# Mutating an antibody Fv against an Immunity protein 35 domain-containing protein

The starting design is an antibody Fv modelled against an Immunity protein 35 domain-containing protein from an unclassified Novosphingobium. All structures and binding effects here are computed, and it would take experiments to confirm them.

Target sequence: MSSRRAPIPPLMLELSKLIVQIYRRQTMRRAFASFLVEKEREMGEHLSLAKGPDRLSTGWVFYYQSRAYVETSSINEMLVGHGPVIVADDGRVIEGSSMDRDPEEMLKR

Starting design: VH: EVKLLESGGGLVKPGGSLKLSCTASGITLSEGRQSWVRQIPEKRLEWVASISSLGKARYPDSVAGRFTISRDNVRNILYLQMSSLRSEDTALYYCARGNFLEYWGQGTLVTVSS VL: DIVMTQAAFSNPVTLGTSASISCRSTKSLVFMGVINALYWYLQKPGQSPQLLIYQASNRASGVPNRFSSSGSGTDFTLRISRVEAEDVGVYYCAQLLEYPYTFGGGTKLEIK

Structure prediction before any mutation:
Amino acid sequence: MSSRRAPIPPLMLELSKLIVQIYRRQTMRRAFASFLVEKEREMGEHLSLAKGPDRLSTGWVFYYQSRAYVETSSINEMLVGHGPVIVADDGRVIEGSSMDRDPEEMLKR
Amino acid sequence: EVKLLESGGGLVKPGGSLKLSCTASGITLSEGRQSWVRQIPEKRLEWVASISSLGKARYPDSVAGRFTISRDNVRNILYLQMSSLRSEDTALYYCARGNFLEYWGQGTLVTVSS
Amino acid sequence: DIVMTQAAFSNPVTLGTSASISCRSTKSLVFMGVINALYWYLQKPGQSPQLLIYQASNRASGVPNRFSSSGSGTDFTLRISRVEAEDVGVYYCAQLLEYPYTFGGGTKLEIK
């Protein structure tokens, strides 16, 4: 004797896919937001997302700057010495250095 | 127009203390990085302190534990508290502003001598 | 610590000719592949330093276009075309990439 699951209606399947996508995006954004809060404390600067998130093969890359630079585009507000930030699909947060230029290579670490 | 003016320099004996002030106009000190840079007479420039916009202080090893940078955001005044002074701290001390050290005061002279 | 190296003196120059001042760092000053955290300052006699060049290639506000800078990574050159008497002073390079911030020893520009 076996019980079979009723097939998921096509509309319910598409809705569940959308809900999973929303969760994945929110989880990734929370991981970056938590990184940025800690980085603000470490650097003593207000920070903002400057570029991204951009999709990688198995993660996302973010670029951050001072809030003043993001808001004004004034080059004298630009911070230097930091690098890209990756949130991998497995949940790792990978911080780059000023020398990192290829986020896909950072994923291999 | 940005203006920076240092004060509080003078003659002090080794082991003594001195507090430098930098008054600022034309900028708000809490909205950027401020630094102290010293110049040994007719010689090199040496960075000695910075304070970030959120108040994070940084120092080189040569002064860490002896110097304290601070800021009064209400009065718009930058400070450098110096303690355990040594003869090698003798220098002209500049207040400087910005991520590029783009504005400098005229300096205040600190002489550490027995 | 990043060490910044400059010669103490430039070759003396005749007014109206070009001068070059070199700066070398012990570590690459590149940020994000294209920005060099290298800065040039002029200290005229009896004055405080003033910013000339930021991020290796950009003139600060009010700096004449006869000042230019080139180089990347660890080797940098400040060039002054048509040297004028007011250009006399000591030229410092600095790295502001990482703490501790460090300055070169300065290069004195002399007129023949």

Residues are numbered sequentially along each chain, not by an antibody numbering scheme.

The heavy chain's CDR-H1 and CDR-H2 loops meet target residues Glu42 to His46, while CDR-H3 reaches target Ile75 and Asn76. Light-chain Tyr54 and Gln55 also lean on target Ile75. CDR-L1 and CDR-L3 cover the target loop from Met78 to His82, with CDR-L1 extending to target Tyr63 and Ser98. Each mutant is compared with the parent sequence, meaning the best design up to that point.

## Mutant 1: light-chain position 32

In terms of predicted binding, light-chain methionine 32 to proline makes the Fv far inferior to the parent sequence. The methionine rests against target Tyr63, whereas the mutant cannot be placed reliably on the target. Proline restricts the backbone and lacks an amide hydrogen, so it may distort CDR-L1 as well as remove a flexible hydrophobic contact. The parent stays.

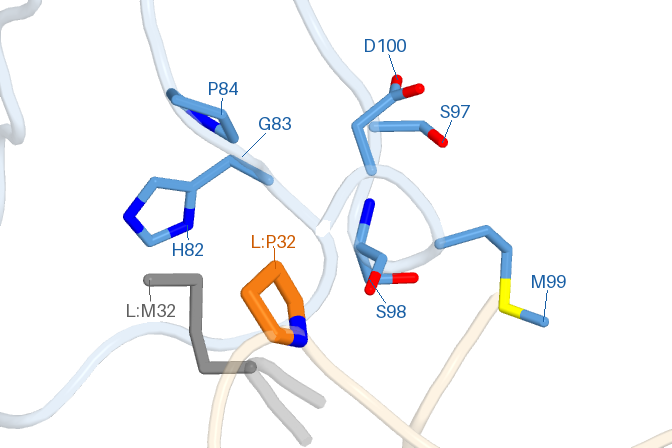
Light-chain methionine 32 to proline near target His82 to Pro84 and Ser97 to Asp100, with the old side chain gray, the new one orange and target residues blue. Dashes in these pictures mark polar contacts in a single prediction; a bond that most other predictions lack is treated as absent in the text.

## Mutant 2: heavy-chain position 33

The heavy-chain arginine 33 to leucine mutant is predicted to be a much weaker binder than the parent sequence. The arginine forms a salt bridge with target Glu45, and with leucine no dependable binding mode emerges. A short, nonpolar side chain probably leaves that carboxylate without a suitable neighbour. Arginine is retained.

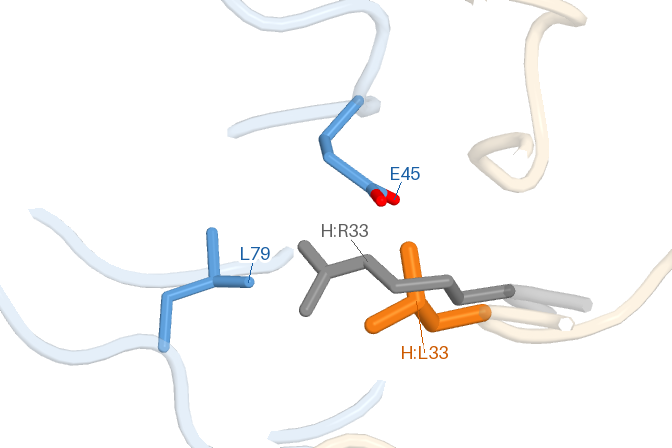
Heavy-chain arginine 33 to leucine, with target Glu45 and Leu79.

## Mutant 3: heavy-chain position 52

For binding to the target, heavy-chain serine 52 to threonine is computed to be roughly neutral. Both residues hydrogen bond to the backbone of target Gly44 and sit against target Gly44 and Glu45. Threonine keeps the hydroxyl, and its extra methyl group appears to fit without adding anything useful. The mutation is not carried forward.

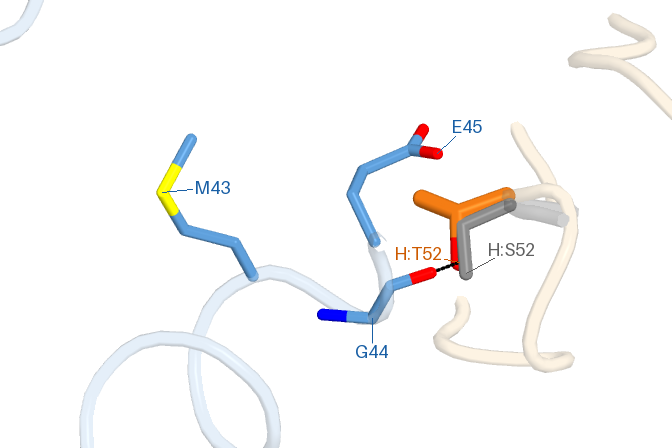
Heavy-chain serine 52 to threonine beside target Met43, Gly44 and Glu45.

## Mutant 4: heavy-chain 54 and light-chain 31

With heavy-chain leucine 54 to isoleucine and light-chain phenylalanine 31 to leucine, the Fv is expected to lose much of its affinity. In the parent, heavy-chain Leu54 lies along target Gly44 to His46 and shares a main-chain hydrogen bond with that glycine. Light-chain Phe31 covers target Val80, Gly81, His82 and Ser98.

The mutant's position on the target is uncertain. Isoleucine's branching next to the backbone, the loss of the aromatic ring, or both could be responsible. Neither mutation is kept.

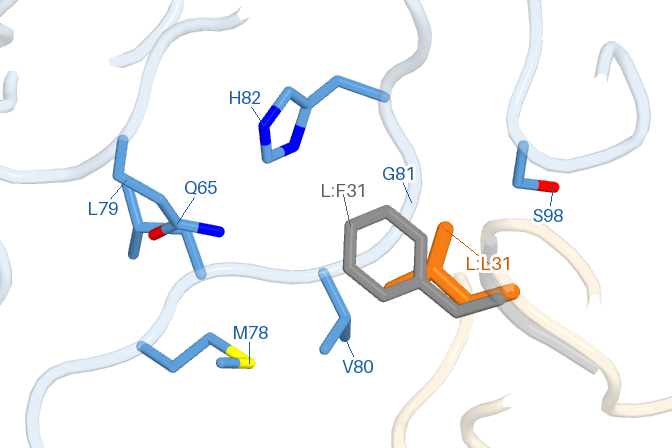
Light-chain phenylalanine 31 to leucine, laid onto the parent's pose, with target Met78 to His82 and Ser98.

## Mutant 5: light-chain position 33

Light-chain glycine 33 to leucine renders the Fv far less potent at binding, according to the prediction. The glycine only grazes target Arg101, and the leucine mutant has no well-defined placement. This part of CDR-L1 may lack room for a large side chain, or may need a backbone shape that glycine adopts most easily. Glycine stays.

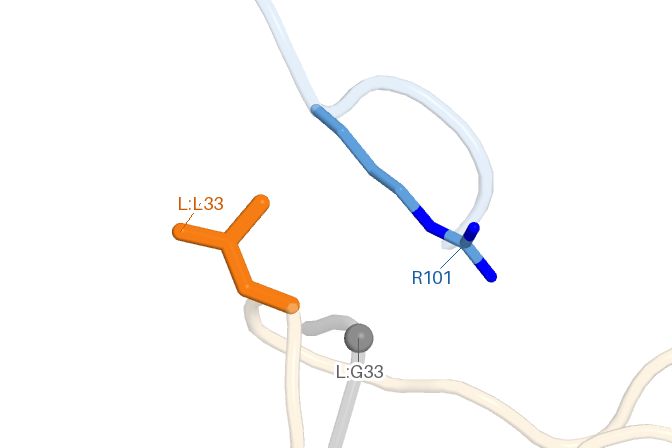
Light-chain glycine 33 to leucine next to target Arg101.

## Mutant 6: light-chain position 33

Light-chain glycine 33 to threonine is likely a setback for modelled binding. Threonine makes fuller contact with target Arg101 than glycine does, so the contacts alone do not explain the loss. The penalty is smaller than with leucine, which would fit a position that tolerates side chains less as they grow. The parent is unchanged.

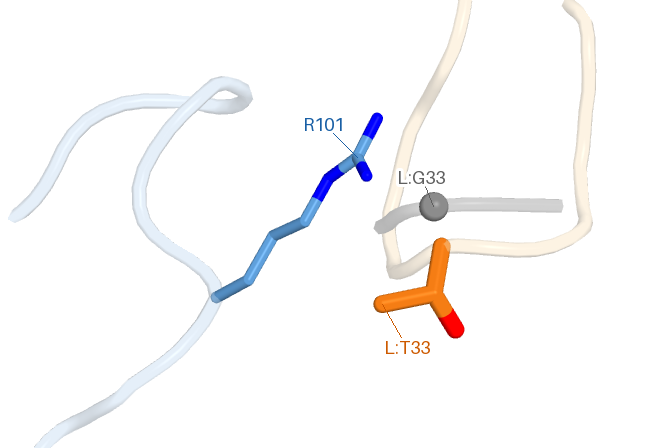
Light-chain glycine 33 to threonine next to target Arg101.

## Mutant 7: heavy-chain 53 and 100, light-chain 59

Heavy-chain serine 53 to glycine, heavy-chain phenylalanine 100 to lysine and light-chain arginine 59 to glutamine together make the Fv far inferior to the parent sequence in predicted binding. In the parent, the serine hydrogen bonds to target Glu45, the phenylalanine presses against target Ile75 and Asn76, and the arginine has no consistent target contact.

No trustworthy complex is obtained for the mutant. Losing a hydroxyl and putting a charge beside a hydrophobic isoleucine are both plausible causes, but their effects cannot be separated. All three mutations are dropped.

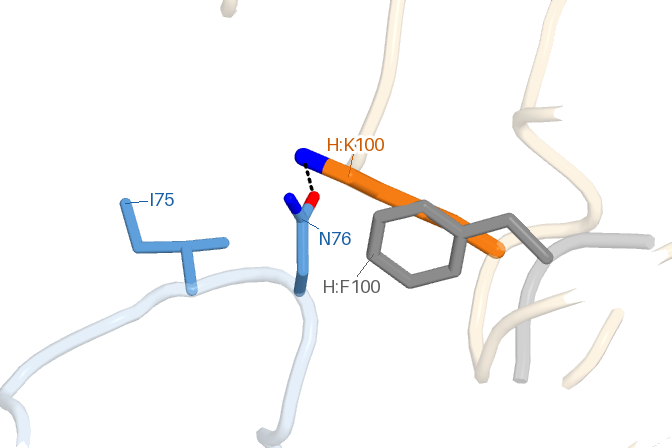
Heavy-chain phenylalanine 100 to lysine, with target Ile75 and Asn76.

## Mutant 8: heavy-chain 33 and 58, light-chain 31

The mutant combining heavy-chain arginine 33 to tyrosine, heavy-chain arginine 58 to isoleucine and light-chain phenylalanine 31 to leucine is predicted to bind much more weakly than the parent sequence. Heavy-chain Arg33 ordinarily pairs with target Glu45, and heavy-chain Arg58 hydrogen bonds to the backbone of target Glu42.

The mutations remove two positive charges facing an acidic stretch, along with the ring over target Val80 to His82. Any of these losses might explain why the mutant finds no convincing fit. The parent stands.

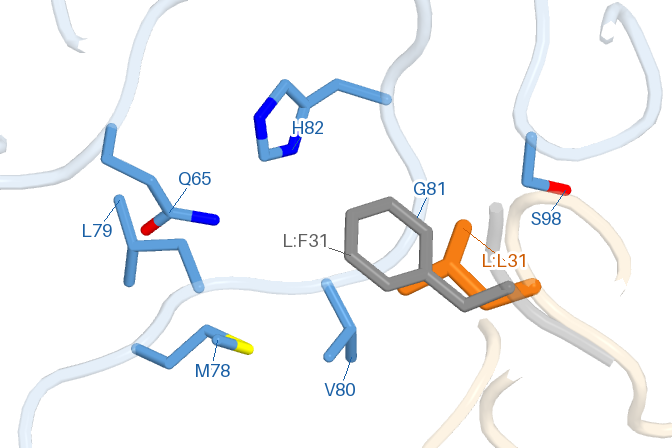
Light-chain phenylalanine 31 to leucine, superimposed on the parent's pose, near target Gln65, Met78 to His82 and Ser98.

## Mutant 9: heavy-chain position 52

For binding to the target, heavy-chain serine 52 to asparagine is computed to be strongly detrimental. Serine hydrogen bonds to the backbone of target Gly44, while the asparagine mutant cannot be positioned with confidence. Since threonine is tolerated, the site seems to need a compact hydroxyl, and a longer amide may not fit so close to the target backbone. Serine is kept.

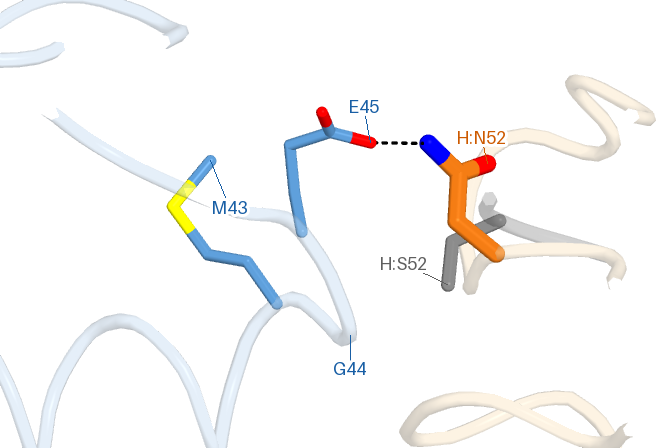
Heavy-chain serine 52 to asparagine beside target Met43, Gly44 and Glu45.

## Mutant 10: light-chain position 28

The light-chain serine 28 to glycine mutant is expected to keep about the same affinity. Either residue only brushes target Met99. Nearby, light-chain Val30 settles against that methionine, with no evident net benefit. The serine side chain appears to contribute little at this edge of the interface, and the parent stays as it is.

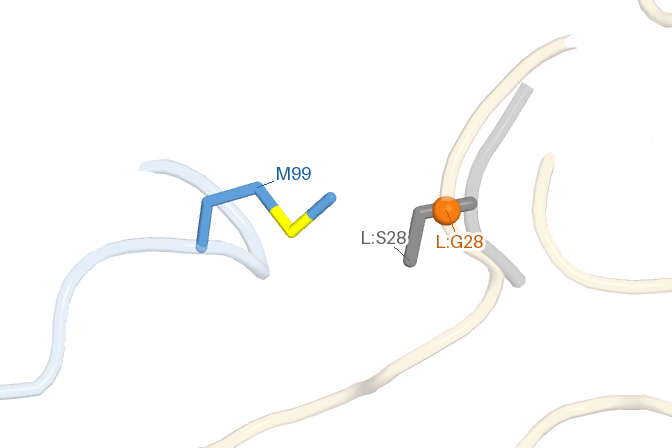
Light-chain serine 28 to glycine near target Met99.

## Mutant 11: heavy-chain 52 and light-chain 31

Heavy-chain serine 52 to methionine with light-chain phenylalanine 31 to leucine is predicted to render the Fv far less potent at binding. Methionine cannot replace the serine's hydrogen bond to target Gly44, and leucine offers less flat surface to target Val80 to His82. The modelled complex is unreliable.

Every mutant so far with light-chain Leu31 fares badly, but each carries other mutations, so the leucine's own share is unknown. Both mutations are discarded.

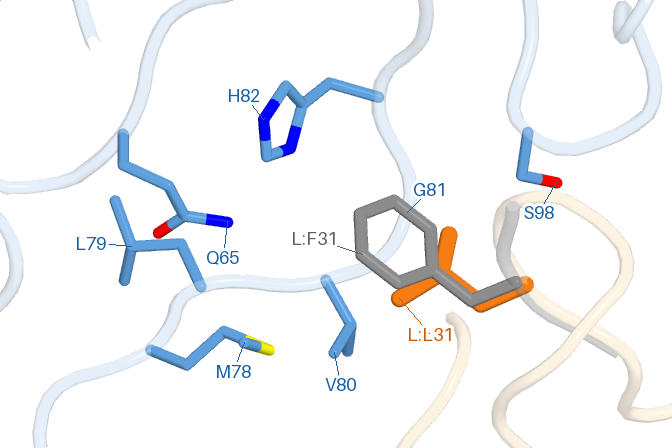
Light-chain phenylalanine 31 to leucine, overlaid on the parent's pose, with target Val80, Gly81, His82 and Ser98.

## Mutant 12: light-chain positions 31 and 32

The pairing of light-chain phenylalanine 31 to tryptophan and methionine 32 to leucine is likely an improvement in modelled binding. Tryptophan keeps the contacts with target Val80, Gly81, His82 and Ser98 and adds a hydrogen bond to the backbone of that histidine. The leucine trades methionine's contact with target Tyr63 for packing and a main-chain hydrogen bond with target Ser98.

Elsewhere, heavy-chain Arg58 gains a hydrogen bond to the backbone of target Met43, and light-chain Leu97 loses contact with target Val80. An indole offers both a broad face and an NH donor, which plausibly suits an exposed loop backbone, though neither mutation is tested alone. This mutant becomes the parent sequence.

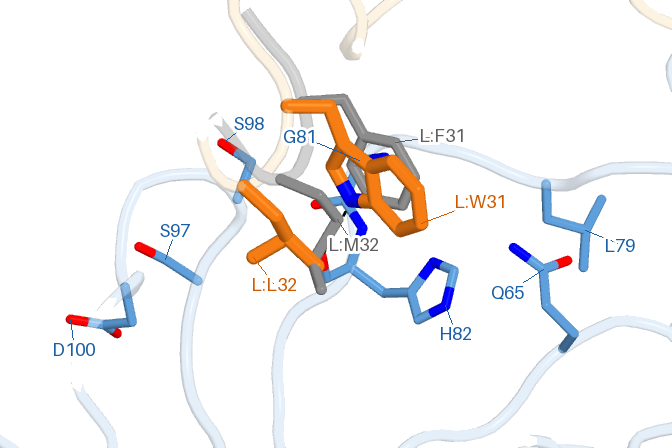
Light-chain phenylalanine 31 to tryptophan and methionine 32 to leucine, with target Gly81, His82, Ser97 and Ser98.

## Mutant 13: heavy-chain position 53

In terms of predicted binding, heavy-chain serine 53 to lysine makes the Fv superior to the parent sequence. The serine's hydrogen bond to target Glu45 gives way to a salt bridge with target Glu77. Lysine's length and charge apparently let CDR-H2 reach a different acidic residue.

That gain seems to outweigh the loss of contact between heavy-chain Ser52 and target Glu45, and of the hydrogen bond from heavy-chain Arg58 to target Met43. The lysine is carried forward.

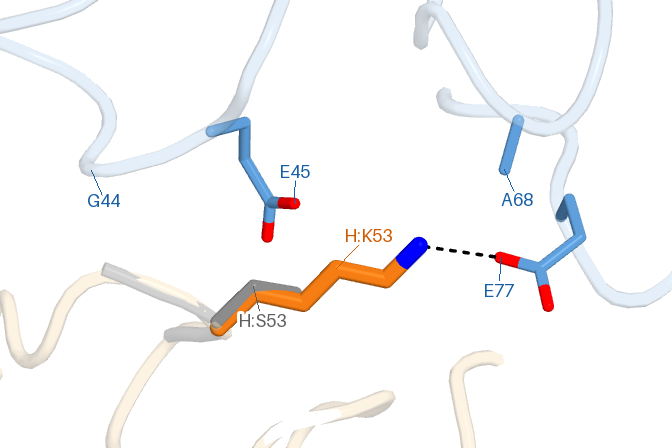
Heavy-chain serine 53 to lysine among target Gly44, Glu45, Ala68 and Glu77.

## Mutant 14: heavy-chain 99 and 100, light-chain 28

The mutant with heavy-chain asparagine 99 to tyrosine, heavy-chain phenylalanine 100 to tyrosine and light-chain serine 28 to arginine is predicted to be a weaker binder than the parent sequence. Heavy-chain Tyr99 gives up the asparagine's hydrogen bond to the backbone of target Asn76. It instead bonds to target Glu45 and lies against that residue and target Glu77 to Leu79.

Heavy-chain Tyr100 stays on target Ile75, leaves target Asn76 and hydrogen bonds to the backbones of target Ile75 and Met78. Light-chain Arg28, like serine, hardly reaches target Met99. The added contacts do not account for the decline, though crowding in CDR-H3 is possible. None of the mutations is kept.

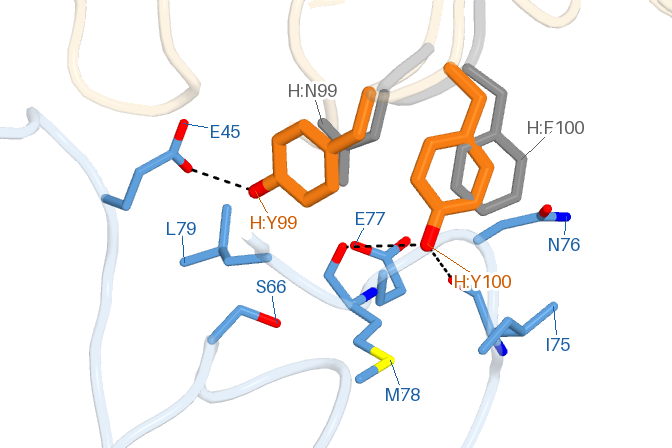
Heavy-chain asparagine 99 to tyrosine and phenylalanine 100 to tyrosine, with target Glu45 and Ile75 to Leu79.

## Mutant 15: heavy-chain 99 and light-chain 32

For binding to the target, heavy-chain asparagine 99 to glutamine plus light-chain leucine 32 to methionine is computed to be highly detrimental. Glutamine keeps the hydrogen bond to the backbone of target Asn76 and adds one to that of target Met78. Methionine preserves the main-chain bond with target Ser98, but shifts its packing from there to target Pro84.

These modest changes do not explain so large a loss. Both new side chains are more flexible and may cost more to hold in place. The parent is retained.

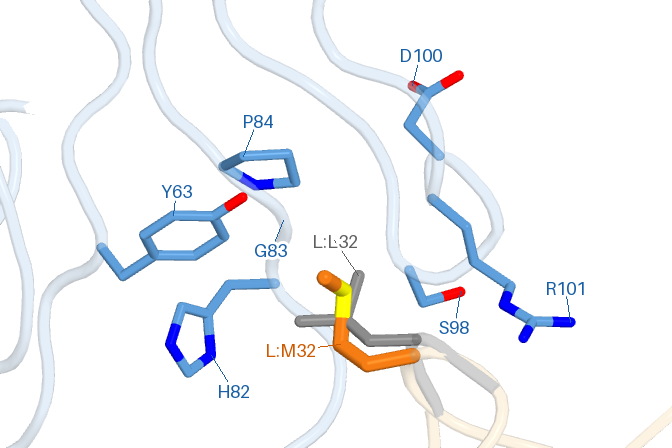
Light-chain leucine 32 to methionine near target Tyr63, His82 to Pro84 and Ser98.

## Mutant 16: heavy-chain 99 and light-chain 98

With heavy-chain asparagine 99 to tyrosine and light-chain glutamate 98 to threonine, the Fv is expected to lose a great deal of affinity. The bond to target Asn76 disappears. The tyrosine instead hydrogen bonds to target Glu40 and His46, resting against them and target Arg41 and Gly44.

The threonine skims target Arg67, where glutamate has no regular contact. Heavy-chain Ser52 regains target Glu45, while light-chain Gln55 comes off target Ile75. Together these changes suggest that the Fv shifts to a less favorable position. Both mutations are dropped.

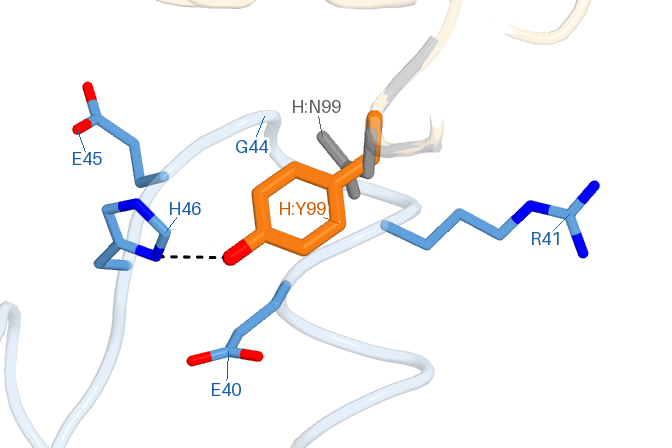
Heavy-chain asparagine 99 to tyrosine, with the parent laid onto the new pose, near target Glu40, Arg41 and Gly44 to His46.

## Mutant 17: heavy-chain 53 and light-chain 31

Heavy-chain lysine 53 to glycine with light-chain tryptophan 31 to phenylalanine renders the Fv far less potent in modelled binding. Glycine loses the salt bridge to target Glu77 and makes only glancing contact with target Gly44 and Glu45. Phenylalanine covers the same residues as tryptophan but lacks the hydrogen bond to target His82.

New contacts from light-chain Ser28 to target Met99 and from light-chain Leu97 to target Gly81 do not compensate. The lost polar interactions probably matter, in unknown proportions. The parent stays.

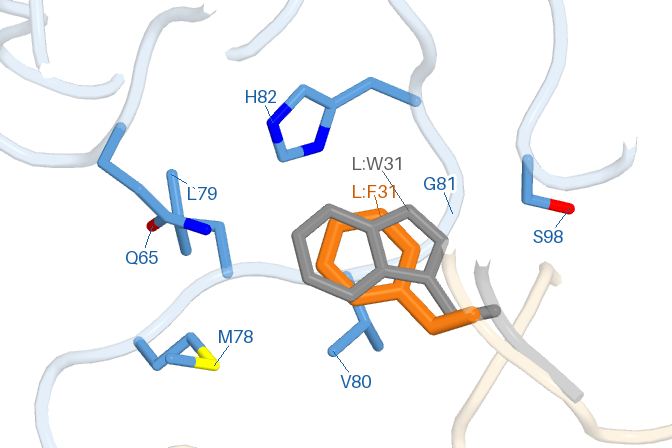
Light-chain tryptophan 31 to phenylalanine, with target Gln65, Met78 to His82 and Ser98.

## Mutant 18: heavy-chain 34 and 100, light-chain 30

The combination of heavy-chain glutamine 34 to asparagine, heavy-chain phenylalanine 100 to methionine and light-chain valine 30 to phenylalanine is likely an improvement in predicted binding. Heavy-chain position 34 has no persistent target contact before or after. The methionine stays against target Ile75 but lets go of target Asn76. Light-chain Phe30 lightly touches target Met99 and Arg101, whereas valine grazes target Ser98 and Met99.

Other residues adjust as well. Heavy-chain Asn99 adds a hydrogen bond to the backbone of target Met78, light-chain Leu32 meets target Gly83, and light-chain Ile35 moves from target Met78 to Val80. Heavy-chain Arg33 loses its salt bridge with target Glu45. The benefit may come from a resettling of the interface, and no single mutation can be credited. All three are kept.

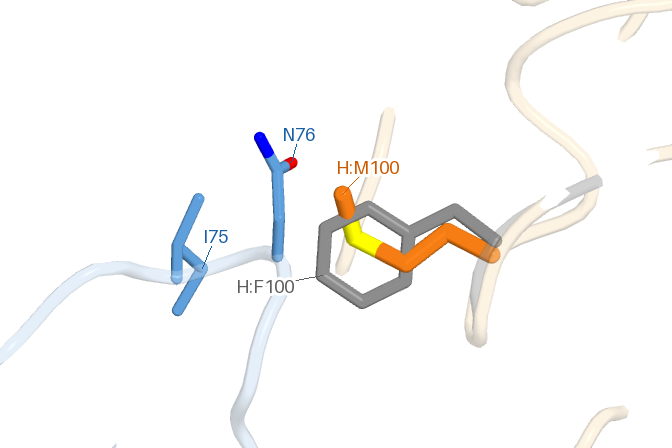
Heavy-chain phenylalanine 100 to methionine, with target Ile75 and Asn76.

## The best design

Mutant 18 is the best design overall, with a confidently modelled interface and far better predicted binding than the start. Its changed residues are heavy-chain Asn34, Lys53 and Met100 and light-chain Phe30, Trp31 and Leu32.

Final design: VH: EVKLLESGGGLVKPGGSLKLSCTASGITLSEGRNSWVRQIPEKRLEWVASISKLGKARYPDSVAGRFTISRDNVRNILYLQMSSLRSEDTALYYCARGNMLEYWGQGTLVTVSS VL: DIVMTQAAFSNPVTLGTSASISCRSTKSLFWLGVINALYWYLQKPGQSPQLLIYQASNRASGVPNRFSSSGSGTDFTLRISRVEAEDVGVYYCAQLLEYPYTFGGGTKLEIK

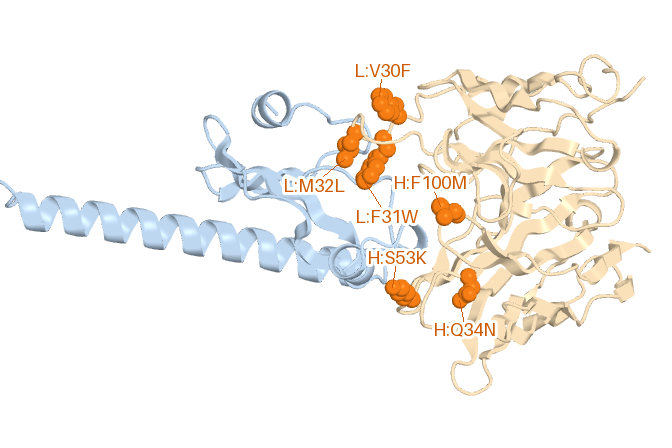
The whole final complex, with the target pale blue, the binder pale orange and side chains that differ from the start as orange spheres.

## What this target wants from a binder

Around target Met78 to Pro84 and Ser98, the predictions favor hydrophobic packing combined with hydrogen bonds to the backbone. Light-chain Trp31 and Leu32 supply both as a pair, supported by light-chain Ile35 and Leu97.

At target Met43 to His46, they favor a small hydroxyl side chain at heavy-chain position 52, with heavy-chain Leu54 and Lys56 lying alongside. A long, positive side chain at heavy-chain position 53 reaches target Glu77, and lysine there is the only gain isolated by a single mutation. Target Ile75 is covered by nonpolar heavy-chain Met100 together with light-chain Tyr54 and Gln55, while the short amide of heavy-chain Asn99 suits the nearby target backbone.

The predictions argue against proline at light-chain position 32, leucine or threonine in place of light-chain Gly33, and asparagine at heavy-chain position 52. They also disfavor leucine in place of heavy-chain Arg33, even though its salt bridge is absent from the final model. Leucine at light-chain position 31, glycine at heavy-chain position 53, lysine at heavy-chain position 100 and larger residues at heavy-chain position 99 appear only in losing combinations, so the case for avoiding them is less certain.